# Antibody variants against a glyoxalase-like domain-containing protein

The target was a glyoxalase-like domain-containing protein from Actinomycetota.

Target sequence: MTNEWARPVVYFQIEALNIDVLEPFYRQMFNWDISEGFLRQIPTGIGGPENGIGGHMSQGTRGGVTLFIQVKNVEASRAMAVSLGGTLTSEPFQIPGRALIAGIEDPEGNPITLVQQ

Starting antibody Fv, with heavy and light chains each numbered sequentially: VH: EVQLLESGGGLVQPGGSLRLSCAASGFTVSDFFMSWVRQAPGKGLEWVSSIDGGDDATYYADSVKGRFTISRDNSKNTLYLQMNSLRAEDTAVYYCARLPMNIPGIPWYEDVWGQGTTVTVSS VL: QAVLTQPASLSASPGASASLTCTLRSGYDVVLYTIYWYQQKPGSPPQYLLRYLNDRYKQQGSGVPSRFSGSKDASANAGILLISGLQSEDEADYYCMITEINLRVFGGGTKLTVL

All structures and outcomes described here were predicted computationally, not measured in an experiment.

## Variant 1

Changing heavy proline 104 to aspartate, light leucine 32 to aspartate and light arginine 56 to tyrosine greatly weakened predicted affinity. In the starting baseline, heavy Pro104 grazed target Ile101, the light Leu32 backbone hydrogen-bonded to target Arg78, and light Arg56 formed a salt bridge with target Glu105. The variant had no reliable pose, and no single substitution could be blamed.

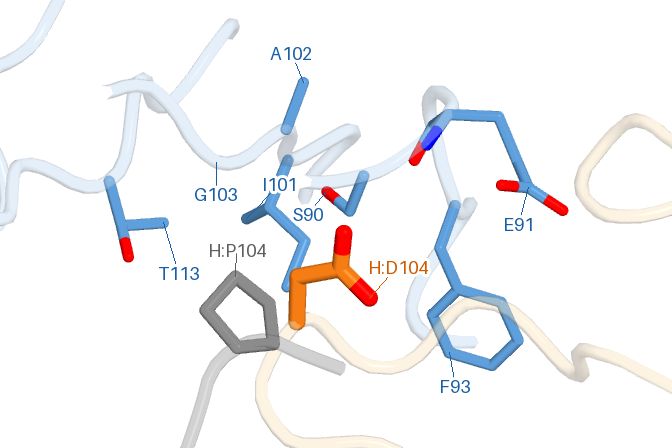
Heavy proline 104 to aspartate, laid onto the baseline pose near target Ile101 and Ala102, with the old side chain gray, the new one orange and target residues blue. Throughout, dashed lines are the polar contacts of just the one model drawn; the description keeps to bonds found in a majority of the models.

## Variant 2

The variant combining heavy glycine 105 to phenylalanine, light tyrosine 57 to glutamine and light isoleucine 101 to tyrosine was expected to show much weaker binding than the baseline. Heavy Gly105 had lacked stable contacts, but light Tyr57 had rested against target Thr87, Thr89 and Glu105, and light Ile101 against target Gln94 and Leu100. Disturbing that packing may have hurt, though no dependable pose emerged.

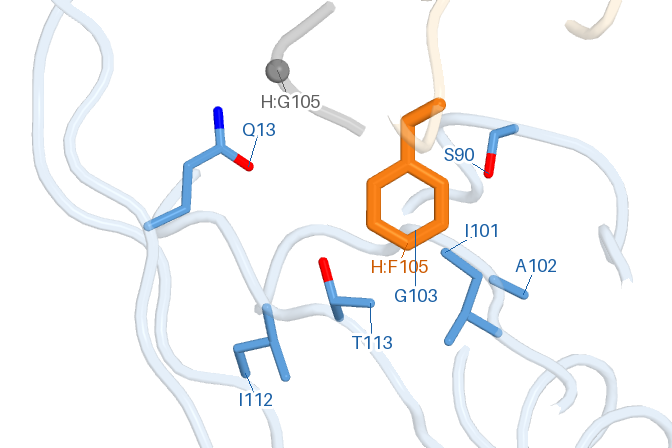
Heavy glycine 105 to phenylalanine, overlaid on the baseline pose near target Gln13 and Thr113.

## Variant 3

With heavy aspartate 31 to tyrosine, light threonine 34 to isoleucine and light tyrosine 57 to methionine, the antibody was predicted to bind far less strongly. Its placement was uncertain. Heavy Asp31 had no steady partner, whereas light Thr34 and Tyr57 had hydrogen-bonded to target Glu91 and Glu105, respectively. Their nonpolar replacements could not offer those side-chain bonds, a plausible cost.

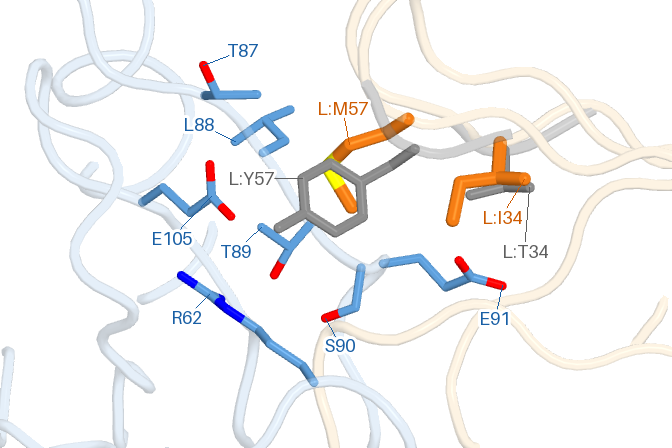
Light tyrosine 57 to methionine and threonine 34 to isoleucine, overlaid on the baseline pose near target Glu105 and Glu91.

## Variant 4

Light asparagine 54 to methionine came next, and computed affinity worsened. In CDR-L2, Asn54 had hydrogen-bonded to the backbone of target Leu88. Methionine lacks the amide for that bond, which may explain the decline, although the new pose was unreliable.

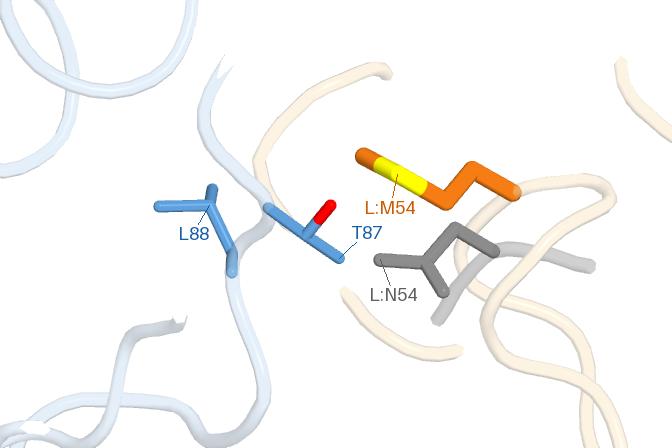
Light asparagine 54 to methionine, beside target Thr87 and Leu88.

## Variant 5

Introducing light leucine 32 to proline lowered predicted affinity. This CDR-L1 residue had bonded to Arg78, in a target helix, through its backbone. Proline restricts backbone shape and could have spoiled that geometry, but there was no trustworthy pose to check.

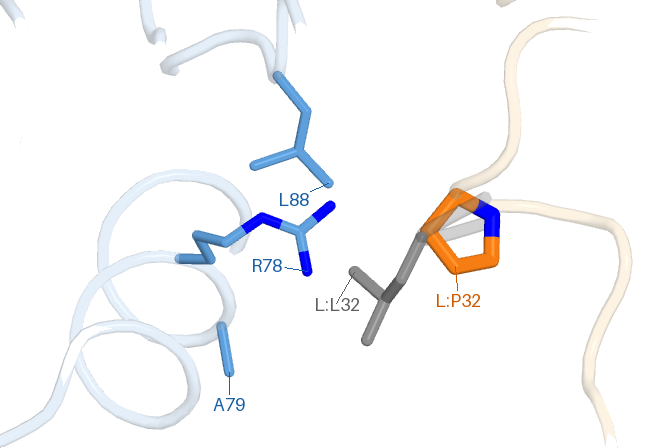
Light leucine 32 to proline, near target Arg78 and Ala79.

## Variant 6

Heavy glycine 105 to tyrosine left modelled affinity about where it was. The CDR-H3 glycine had made no lasting contact, and tyrosine only brushed target Gln13, Phe68 and Thr113. There seemed to be room for a ring but little for it to grip, and the baseline kept glycine.

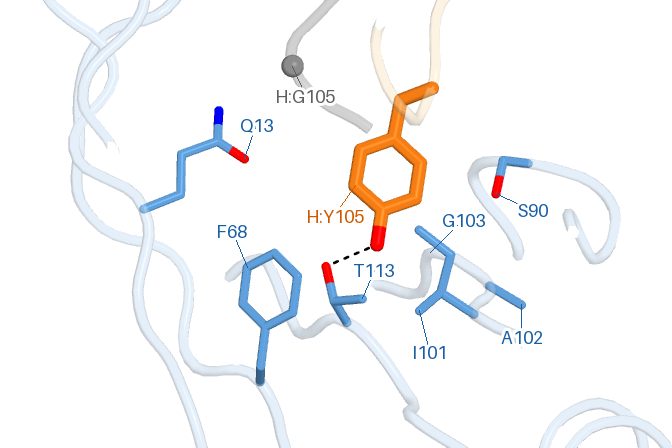
Heavy glycine 105 to tyrosine near target Gln13, Phe68 and Thr113, with the old binder laid onto the new pose.

## Variant 7

The light threonine 34 to histidine variant was expected to show weaker binding than the baseline. Thr34, in CDR-L1, had hydrogen-bonded to target Glu91. Histidine can also donate a hydrogen bond, but its larger ring may have fitted poorly. Its pose remained unresolved.

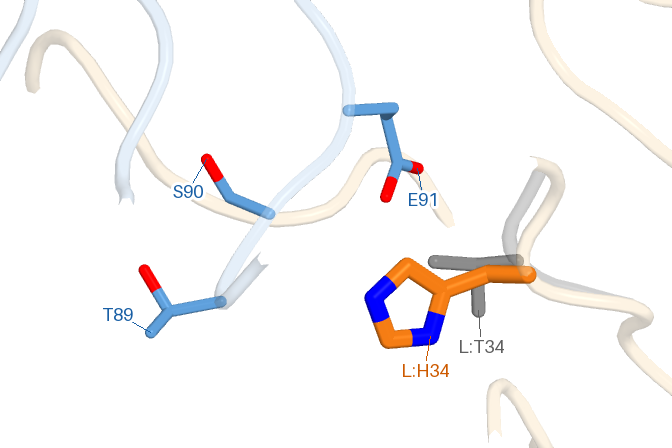
Light threonine 34 to histidine, overlaid on the baseline pose beside target Glu91.

## Variant 8

The light arginine 56 to glutamine variant was predicted to bind less strongly. It could not be placed with confidence, but a neutral amide would be unable to replace the salt bridge from CDR-L2 to target Glu105, suggesting that the charge mattered.

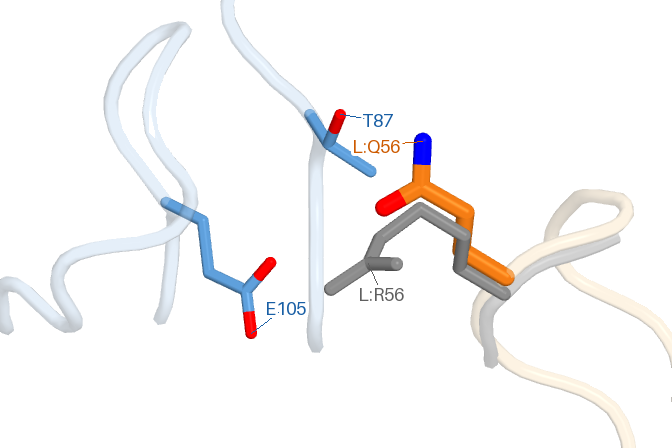
Light arginine 56 to glutamine, near target Thr87 and Glu105.

## Variant 9

After heavy tyrosine 109 to asparagine, computed affinity improved. Neither residue steadily touched the target from this CDR-H3 position, so the effect was probably indirect. Heavy Pro104 gained packing against target Ala102 and Gly103, and light Thr34 gained a backbone hydrogen bond with target Glu91, while some other contacts with target Glu91 and Pro96 disappeared. This became the baseline.

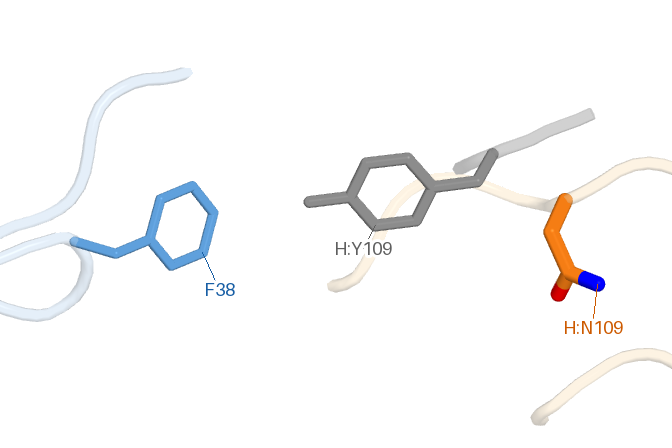
Heavy tyrosine 109 to asparagine, with target Phe38.

## Variant 10

Introducing light arginine 56 to lysine raised predicted affinity. The salt bridge to target Glu105 gave way to packing against target Thr87, while light Thr99 gained packing and a hydrogen bond with target Glu91. Unlike glutamine, lysine preserved the positive charge near the glutamate, and its smaller tip may have fitted better than arginine's. The substitution was carried forward.

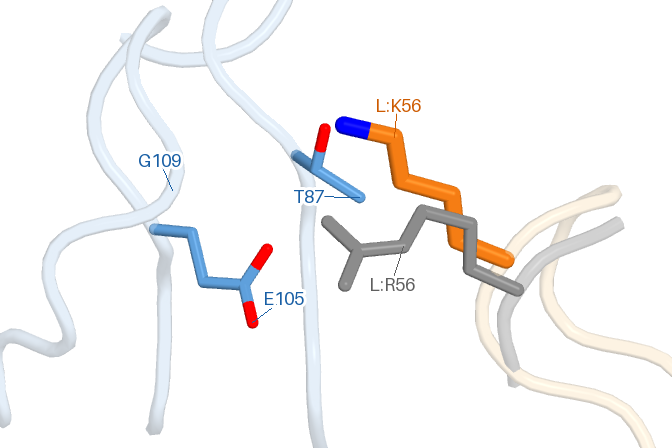
Light arginine 56 to lysine, near target Thr87 and Glu105.

## Variant 11

Together, heavy aspartate 55 to isoleucine, heavy asparagine 102 to tyrosine and light asparagine 102 to glycine sharply weakened modelled affinity. Heavy Ile55 still met target Pro96. Heavy Tyr102 stayed against target Ser90 but lost the hydrogen bond to Glu91. Light Gly102 gave up packing against target Phe93 and Gln94 and a bond to the Gln94 backbone. Losing either asparagine could have been costly.

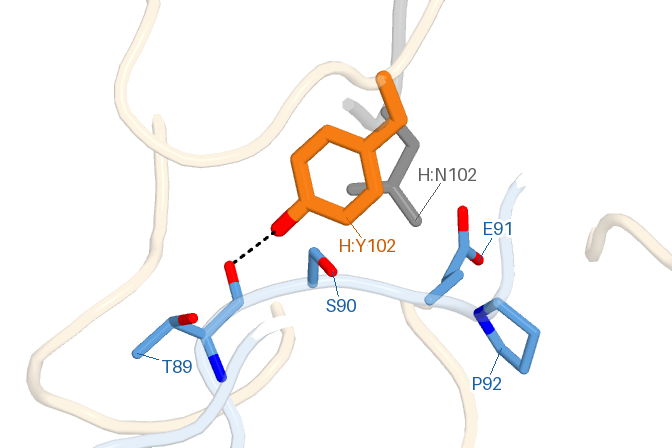
Heavy asparagine 102 to tyrosine, beside target Ser90 and Glu91.

## Variant 12

The variant with heavy isoleucine 106 to phenylalanine, heavy proline 107 to asparagine and light isoleucine 101 to lysine was expected to bind on par with the baseline, and was not kept. Neither new heavy residue held a contact, and light Lys101 lost the packing against target Gln94 and Leu100. That packing was perhaps dispensable, or offset by rearranged contacts around target Glu91.

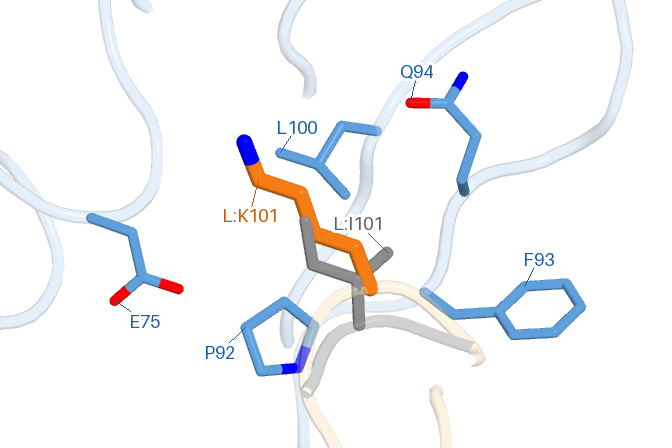
Light isoleucine 101 to lysine, near target Gln94 and Leu100.

## Variant 13

With heavy aspartate 52 to serine, heavy aspartate 55 to glutamine and heavy tryptophan 108 to tyrosine, the antibody was predicted to bind more strongly. In CDR-H2, position 52 traded a faint touch on target Phe93 for one on Pro96, and position 55 went from packing against Pro96 to skimming it and Gly97. Heavy position 108 had no stable contact either way.

Elsewhere, heavy Asn102 switched to a backbone-to-backbone bond with target Glu91, and light Tyr36 regained packing there. Removing negative charges may have helped against a glutamate-bearing site, but the contacts gave no clear cause. All three substitutions entered the baseline.

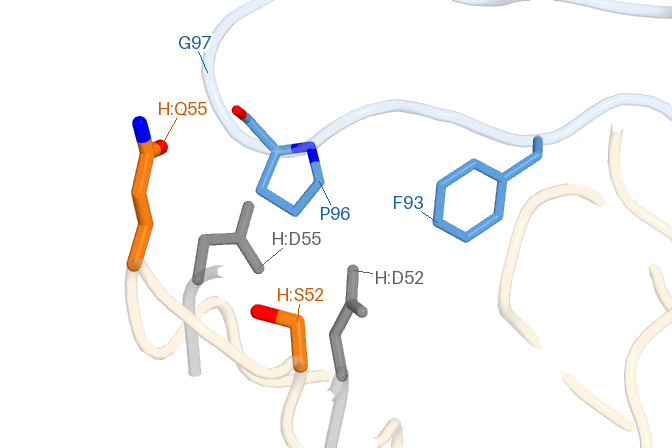
Heavy aspartate 55 to glutamine and aspartate 52 to serine, near target Phe93, Pro96 and Gly97.

## Variant 14

Heavy methionine 101 to isoleucine followed, and computed affinity was roughly maintained. Met101 in CDR-H3 had leaned on target Phe93, whereas the shorter isoleucine only grazed Phe93 and Glu91. A new bond from heavy Asn102 to the target Thr89 backbone may have compensated. Methionine stayed.

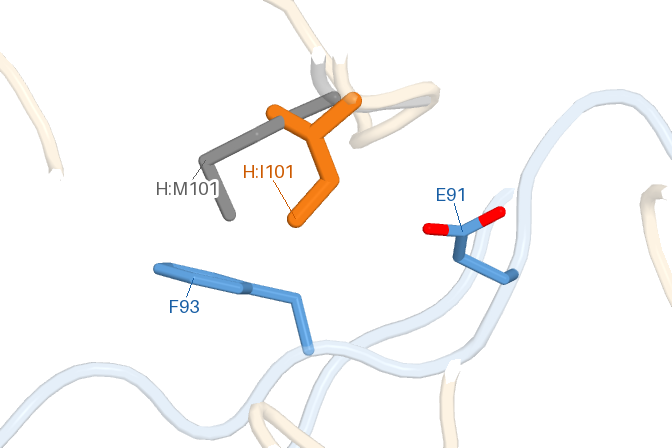
Heavy methionine 101 to isoleucine, beside target Glu91 and Phe93.

## Variant 15

Introducing light asparagine 54 to tyrosine greatly lowered predicted affinity. The ring lay against target Thr87 and Leu88, but the bond to the Leu88 backbone vanished, and light Tyr57 lost its packing against target Thr87. Bulk appeared to be a poor trade for a well-placed hydrogen bond.

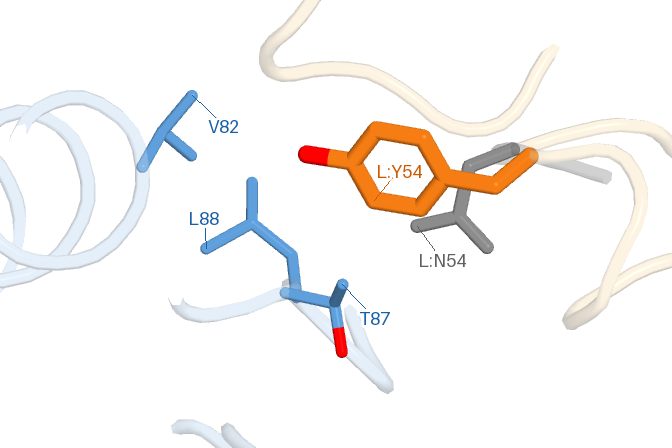
Light asparagine 54 to tyrosine, near target Val82, Thr87 and Leu88.

## Variant 16

Light asparagine 54 to aspartate severely weakened modelled affinity. The bond to target Leu88 was lost with no stable contact in its place, and light Leu53 stopped packing against target Ser90. Aspartate matches asparagine in size but is negatively charged and lacks its hydrogen-bond donor. Alongside methionine and tyrosine, this suggested a need for a compact, neutral donor.

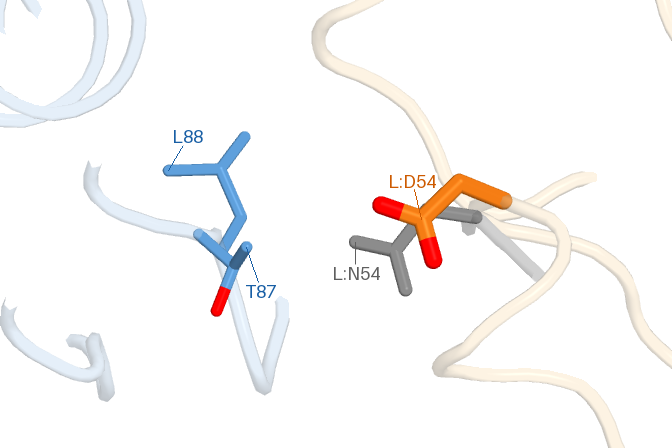
Light asparagine 54 to aspartate, beside target Thr87 and Leu88.

## What this target wants from a binder

Variant 13 was the best design, with far stronger predicted binding than the start and a moderately confident interface. It carried the new residues Ser52, Gln55, Tyr108 and Asn109 in the heavy chain and Lys56 in the light chain.

Final sequence: VH: EVQLLESGGGLVQPGGSLRLSCAASGFTVSDFFMSWVRQAPGKGLEWVSSISGGQDATYYADSVKGRFTISRDNSKNTLYLQMNSLRAEDTAVYYCARLPMNIPGIPYNEDVWGQGTTVTVSS VL: QAVLTQPASLSASPGASASLTCTLRSGYDVVLYTIYWYQQKPGSPPQYLLRYLNDKYKQQGSGVPSRFSGSKDASANAGILLISGLQSEDEADYYCMITEINLRVFGGGTKLTVL

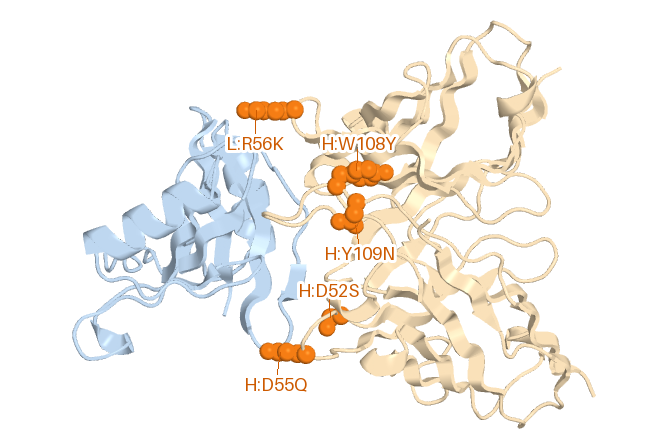
The final complex, with the target pale blue, the binder pale orange and side chains that differ from the start as orange spheres.

In CDR-L2, the predictions favored a small amide at light 54 for the target Leu88 backbone and a positive charge at light 56, preferably lysine, which formed a salt bridge with target Glu105 in the final model. Light Leu53 and Tyr57 supplied packing along target Thr87 to Ser90.

Target Glu91 took hydrogen bonds from light Tyr36, light Thr99 and heavy Asn102. Target Phe93 was covered by hydrophobic heavy Phe33, Met101 and Ile103, together with light Asn102, which also bonded to the target Gln94 backbone. Most of these positions were never tested alone.

The predictions argued against replacing light Asn54, neutralizing light 56, or placing proline at light 32 or histidine at light 34. They favored preserving this polar core while adjusting heavy-chain residues at its margins, where substitutions could help without making firm contacts themselves.